# Substitutions in a minibinder against an FAD-binding FR-type domain protein

The target is an FAD-binding FR-type domain-containing protein from Nitrospirota.

Target sequence: MAVAKTARVVGTAKMGPDTLLLDLVAAEPLGFVGGQYLILDSRIVLPSGKAIKRAYSLITSDAEQVRFQLAVKRIPDGPGSAFIHGLEAGMDISFSGPWGKFLPPEGASGSTLILATDTGITAALGFMHAIRFAPLLPETVLIWLRASPDYFLPEEFVRERIPADCGEVKIEVIPGIGHPERVLHARAILRQMMARGGLAQVFIAGDGAVNQALLDDLVVAGLPVSNDNVESFFNMPKKSA

Starting binder sequence: MVTVEELKEQVEDFLYEEYNNPSTRRKMYLALADVADAKSKEEVLSYLEEFLEQFDKDLDEFYNYLQ

This is the structural model for those sequences.
């Protein structure tokens, strides 16, 4: 077995019907920047011989490299998610990472929009708690769009975890994942924010179909677009020939 | 004829070159973790094929990259 990184579960909390919050202590400092994620190895081996693995964004500050939290949503047909939801204090997890390019740029300035859909809120929380992002918080708007009022993490938990310096927070329900009007609702919200004027940059995490449509709108508007502005968690558009 | 480790490197280069973008990156890293665990060339290619199928692609994309 390749050398795997490990962490000890030191606490758990249920955050609604399908979400578990894990408190973890890494065996070694993680070395992450807020916005990055870990890939947990469930050690559940499929008939193909492949172990089931899941990616989870770090939701706590990169000022702390040993103690951290992950929020885990149950996926109905996912035995790896069911295993991870069974974790209790005293158990160990194996993982790789940190991974990901969704990172606050160094030296950025100006009005910033962070728009997260559904579980993408976890990348947004980690991103906003990055040491290098702190100067941007007073001019930052966070928008969290979710499939239902009780989706994933409780609204009050998220509001308490958003840095106090964040300039504006909007949490709204939009049509559910896969709904034909969902992308239109998300685009309308982005366009309202762009119409205010003065945005220097936009960061987007979550639903891949929403992300693609919003990236298209950013290009049309002439706002900066890079591979580091977007993190798609699920519902990725298919690549065309 | 390549070794298993050489094939893994070719797959890694392919994935980083073609799938390291916002719409694919998170799934790419999961695929890289699976490929790293593979014990045979057959497993490497099977795991790559499963990844490519998520994007309506097949192994021909990889073989064309190698040419």

All structures and binding effects described here are computed predictions, not experimental measurements.

## S to I at position 23

The first mutant changes S to I at binder position 23, a loop site that only grazes the target's S232, M236 and P237. Predicted binding is essentially unchanged, so the starting sequence remains the working design. The larger I23 packs against target N211, Q212 and P237, but this added contact apparently brings no net benefit.

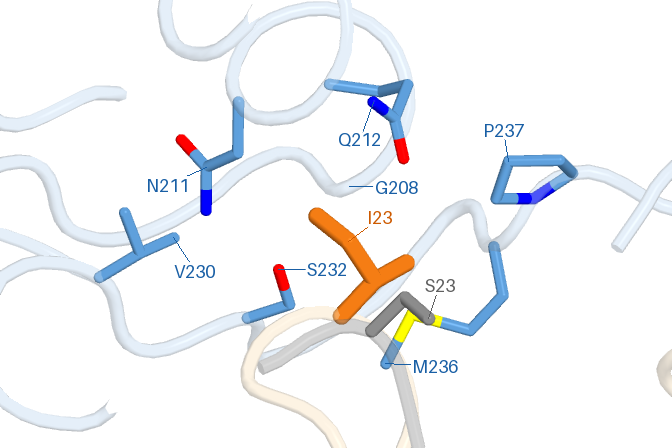
S to I at position 23 near target N211, Q212 and P237, with the old side chain gray, the new one orange and target residues blue. Throughout, dashed lines are the polar contacts of just the one model drawn; some don't hold up in repeat predictions, and the text doesn't count them.

## Y to Q at position 47

In the binder's third helix, Y47 rests against target K50. Substituting Q is computed to be strongly unfavorable and is not kept. The model cannot place this mutant with confidence. An aromatic ring offers a broad surface for the hydrocarbon part of a lysine, and the slimmer, polar Q may be unable to replace it.

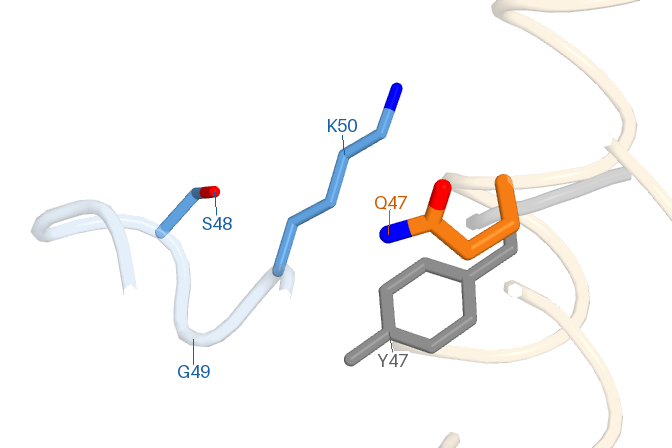
Y to Q at position 47, with target S48, G49 and K50.

## R to N at position 25

R25, in the binder's second helix, packs against target K101 and hydrogen bonds to the backbone of target N227. With N in its place, the mutant is about as likely to bind, by the model, and the working design stays the same. N25 only brushes target Y37, K101 and E231, while binder Y47 gains a hydrogen bond to the target's K50 backbone. The arginine's contacts seem dispensable here, or their loss is offset.

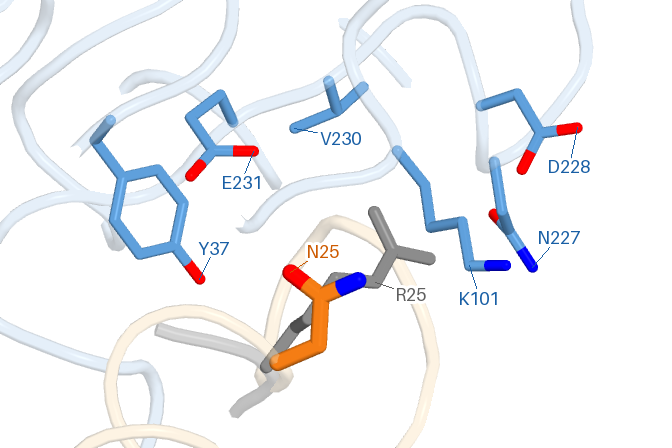
R to N at position 25, with target Y37, K101, N227 and E231.

## Y to K at position 47

This mutant replaces binder Y47, the ring against target K50, with K. It is predicted to bind far more weakly and is set aside. No reliable bound arrangement emerges. As with Q, losing the ring is a plausible cause, and a positive charge beside the target's lysine could add repulsion.

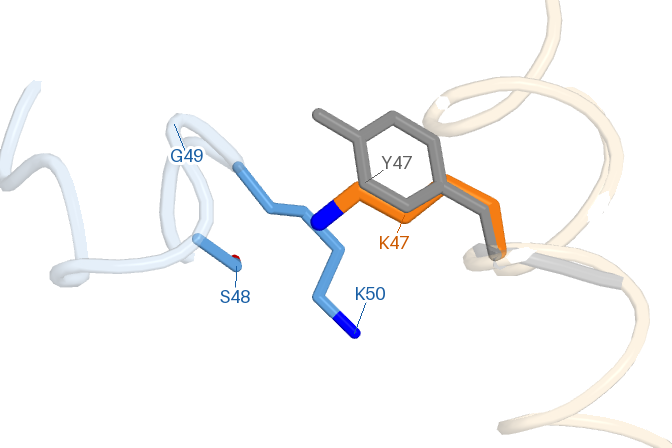
Y to K at position 47, laid onto the earlier design's pose beside target S48, G49 and K50.

## D to K at position 56

Binder D56 lies in a loop, where it packs against target K238 and forms a salt bridge with it. Changing D to K is predicted to diminish binding sharply, so D stays. The mutant's placement is uncertain, but the reversal probably turns an attractive charge pair into a repulsive one.

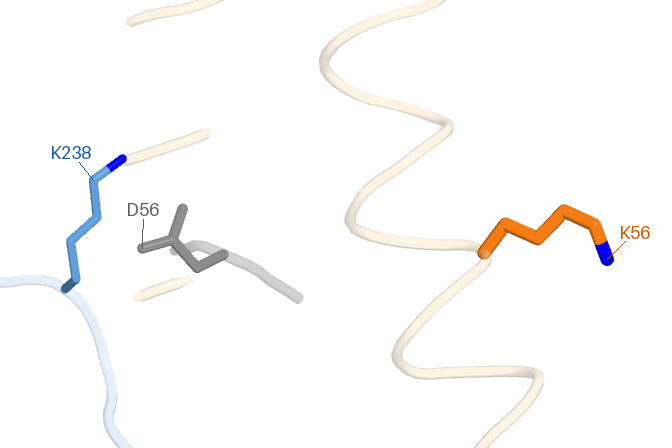
D to K at position 56, laid onto the earlier design's pose beside target K238.

## R to A at position 26

From the second helix, binder R26 reaches target Y37, A55 and F233 and hydrogen bonds to the A55 backbone. The substitution of A makes the binder much less likely to bind, by the model, and is dropped. The prediction settles on no trustworthy complex. A lone methyl group can neither span those residues nor donate the hydrogen bond, which suggests that R26 is an anchor.

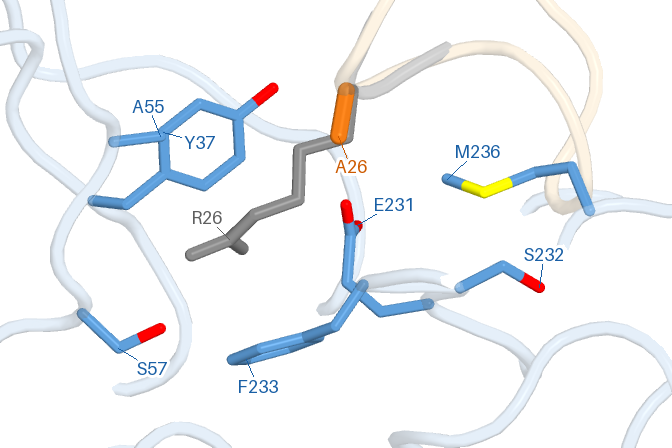
R to A at position 26, laid onto the earlier design's pose among target Y37, A55, E231 and F233.

## D to Q at position 37

Binder D37, in the second helix, forms a salt bridge with target K53 but also sits near the like-charged target D41. Changing it to neutral Q is computed to be highly unfavorable, and the working design keeps D. There is no dependable structure to inspect, though the attraction to K53 likely outweighs any repulsion from D41.

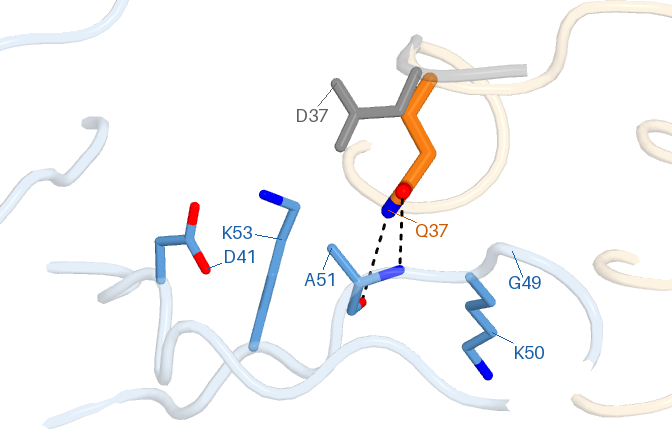
D to Q at position 37, with target D41, K50 and K53.

## E to Y at position 43

E43, in the binder's third helix, makes only slight contact with target S48. The mutant with Y here is predicted to bind more weakly and is not carried forward. Its position on the target is poorly defined, and the faint original contact does not explain the loss.

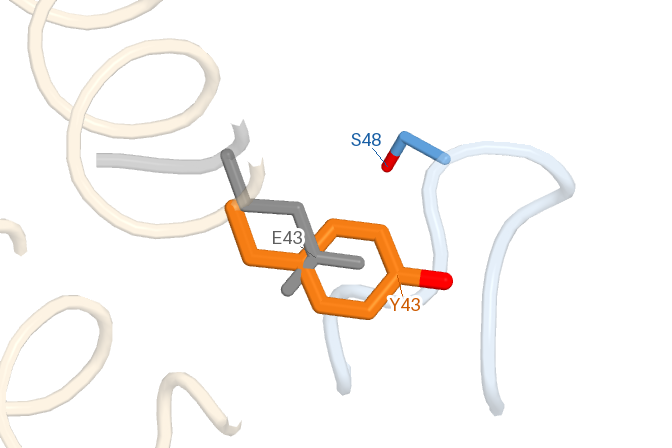
E to Y at position 43, with target S48.

## N to D at position 20

The binder's loop residue N20 lightly touches target N227. Substituting D is predicted to boost binding, and this mutant becomes the working design. D20 forms a salt bridge with target K101. Elsewhere, binder R25 now lies close to that same positive charge, and binder P22 loses a backbone hydrogen bond to target S232. Because D and N are nearly the same size, the new charge pair is the likely source of the gain.

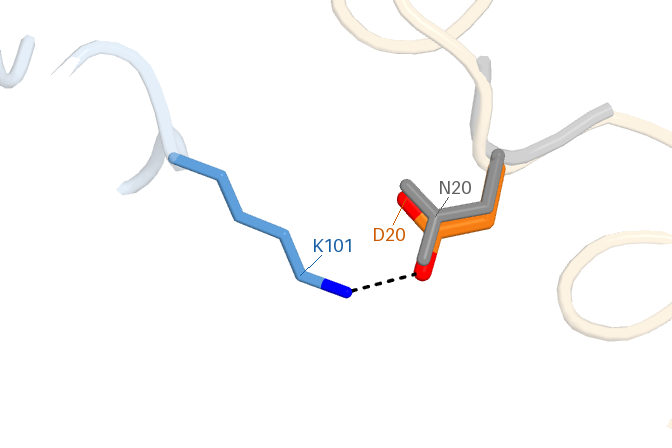
N to D at position 20, with target K101.

## Y to H at position 29

In the working design, Y29 of the second helix packs against target Y37 and W99. With H at this position, the binder is predicted to bind much more tightly, and the substitution joins D20 in the working design.

H29 keeps the contact with W99 and hydrogen bonds to target Y37. Binder L32 now also packs on W99, binder K8 meets target M1, and binder R25 forms a salt bridge with target D228. Binder Y47 loses a hydrogen bond to the target's G49 backbone, and binder D56 no longer packs on target K238. The smaller ring, with its hydrogen-bonding nitrogens, may let the helix seat better against the aromatic pair.

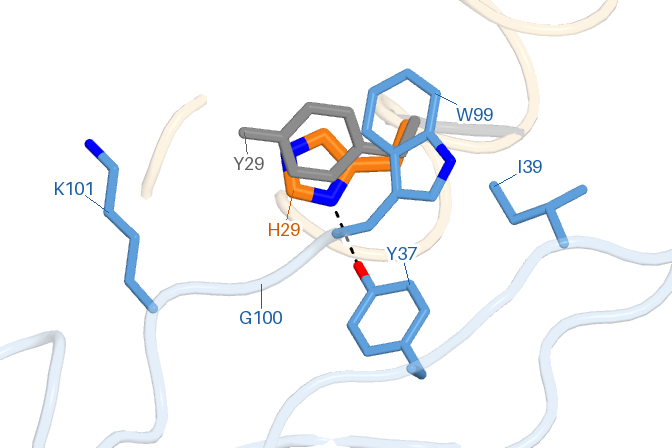
Y to H at position 29, with target Y37, I39 and W99.

## Y to Q at position 47, alongside D20 and H29

Binder Y47 still lies against target K50 when Q is tried in the updated working design. The change is computed to be very unfavorable, and Y is retained. Q47 makes no consistent contact with the target, and binder K8 loses its contact with target M1. The gains elsewhere do not appear to make the ring expendable.

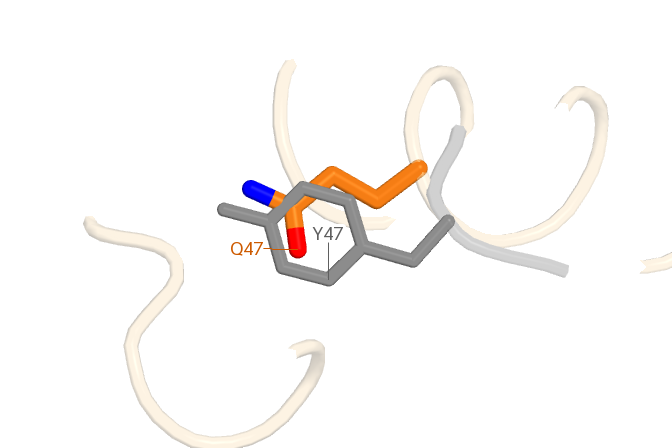
Y to Q at position 47, with the old binder laid onto the new pose and no target residue near enough to draw.

## L to F at position 30

Binder L30, in the second helix, packs against target I39, K53 and R54. A change to F leaves the mutant less likely to bind, by the model, so L remains. F30 keeps all three partners and adds target A55, but binder R26 loses its packing on A55 and binder A33 loses target I39. The bulkier ring seems to gain contact at its neighbors' expense.

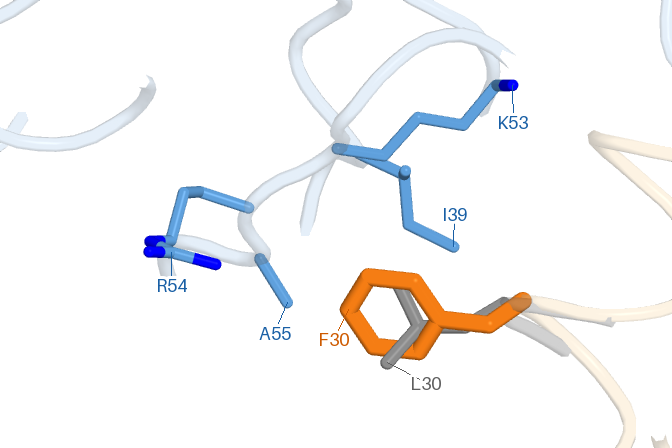
L to F at position 30, with target I39, K53, R54 and A55.

## E to R at position 50

On the third helix, binder E50 forms a salt bridge with target K50. Replacing E with R is predicted to diminish binding greatly, and the working design is unchanged. R50 hydrogen bonds to the backbone of target S48, but the salt bridge is gone. Binder D34 and Y47 also stop packing on target K50, and binder L30 loses target R54. The charge reversal probably unsettles the whole cluster around the lysine.

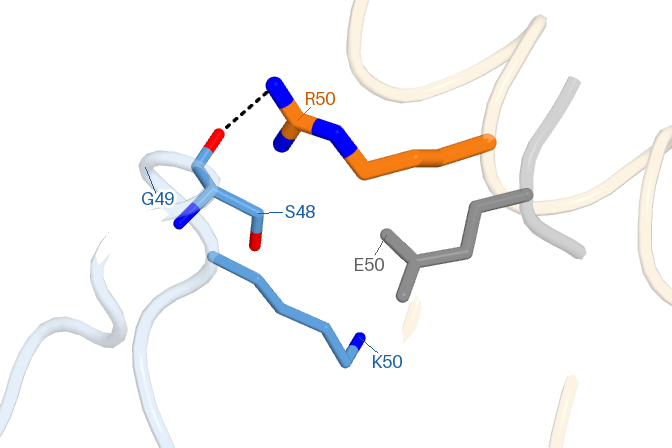
E to R at position 50, with target S48, G49 and K50.

## N to T at position 21

Binder N21 is a loop residue in marginal contact with target N227. Substituting T is computed to be about neutral and is not adopted. T21 is just as peripheral. Binder Y47 regains its hydrogen bond to the target's G49 backbone and binder F55 packs on target K239, with no evident net effect.

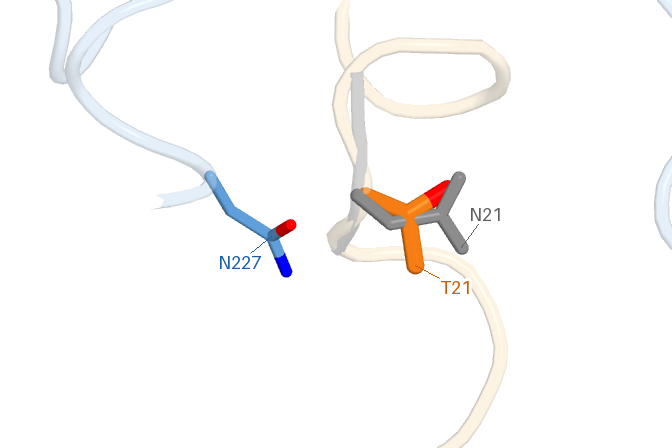
N to T at position 21, with target N227.

## S to N at position 23

In the working design, loop residue S23 skims target M236 and P237. The mutant carrying N here is predicted to bind more tightly and becomes the working design. N23 packs against P237, which may help, but I23 also reached that proline without benefit. The polar amide may suit this site better, although the two substitutions were made in different backgrounds and the contacts do not settle the reason.

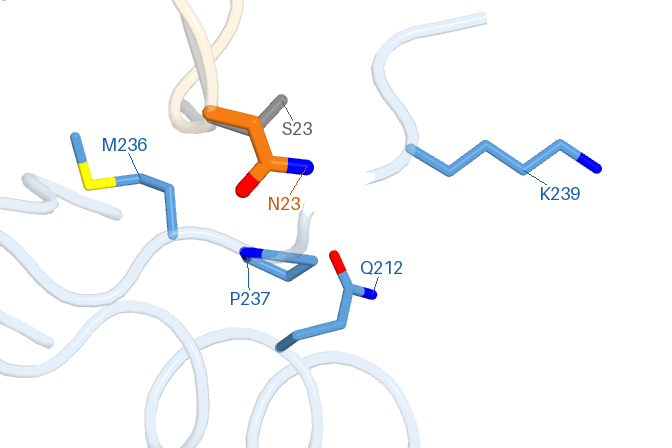
S to N at position 23, with target Q212, M236, P237 and K239.

## The final design

The best design overall carries N to D at position 20, S to N at position 23 and Y to H at position 29. It is predicted to bind far more tightly than the starting binder, with a confidently modelled interface.

Final binder sequence: MVTVEELKEQVEDFLYEEYDNPNTRRKMHLALADVADAKSKEEVLSYLEEFLEQFDKDLDEFYNYLQ

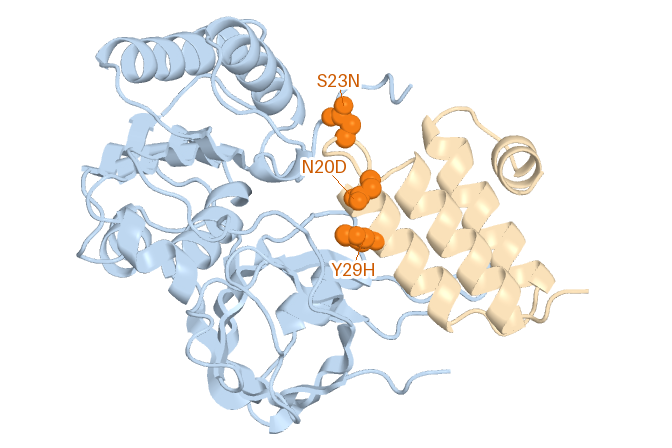
The whole final complex, with the target pale blue, the binder pale orange and the side chains that differ from the start as orange spheres.

## What this target wants from a binder

The predictions favor acidic side chains facing the target's lysines. Binder D34, D37 and E50 pair with target K50 and K53, and binder D20 pairs with target K101. Neutralizing position 37 or reversing the charge at position 50 is computed to be very unfavorable. So is reversing position 56 in the starting design, although D56 is not among the final design's main contacts.

The binder's second helix carries much of the modelled interface. It does best with a long R at position 26, which in the final design meets target E231 and F233, and a compact, hydrogen-bonding H at position 29 against target Y37 and W99. At position 30, the hydrophobic L is preferred to the bulkier F. Outside this helix, the predictions favor aromatic Y at position 47 against target K50 and a small, polar N at position 23 beside target P237.

Binder positions 21 and 25 tolerate the substitutions tried. The changes to avoid, by the model, are trimming R26 to A, replacing the Y47 ring with Q or K, putting Y at position 43, and pointing positive charge at the target's K50 or K238.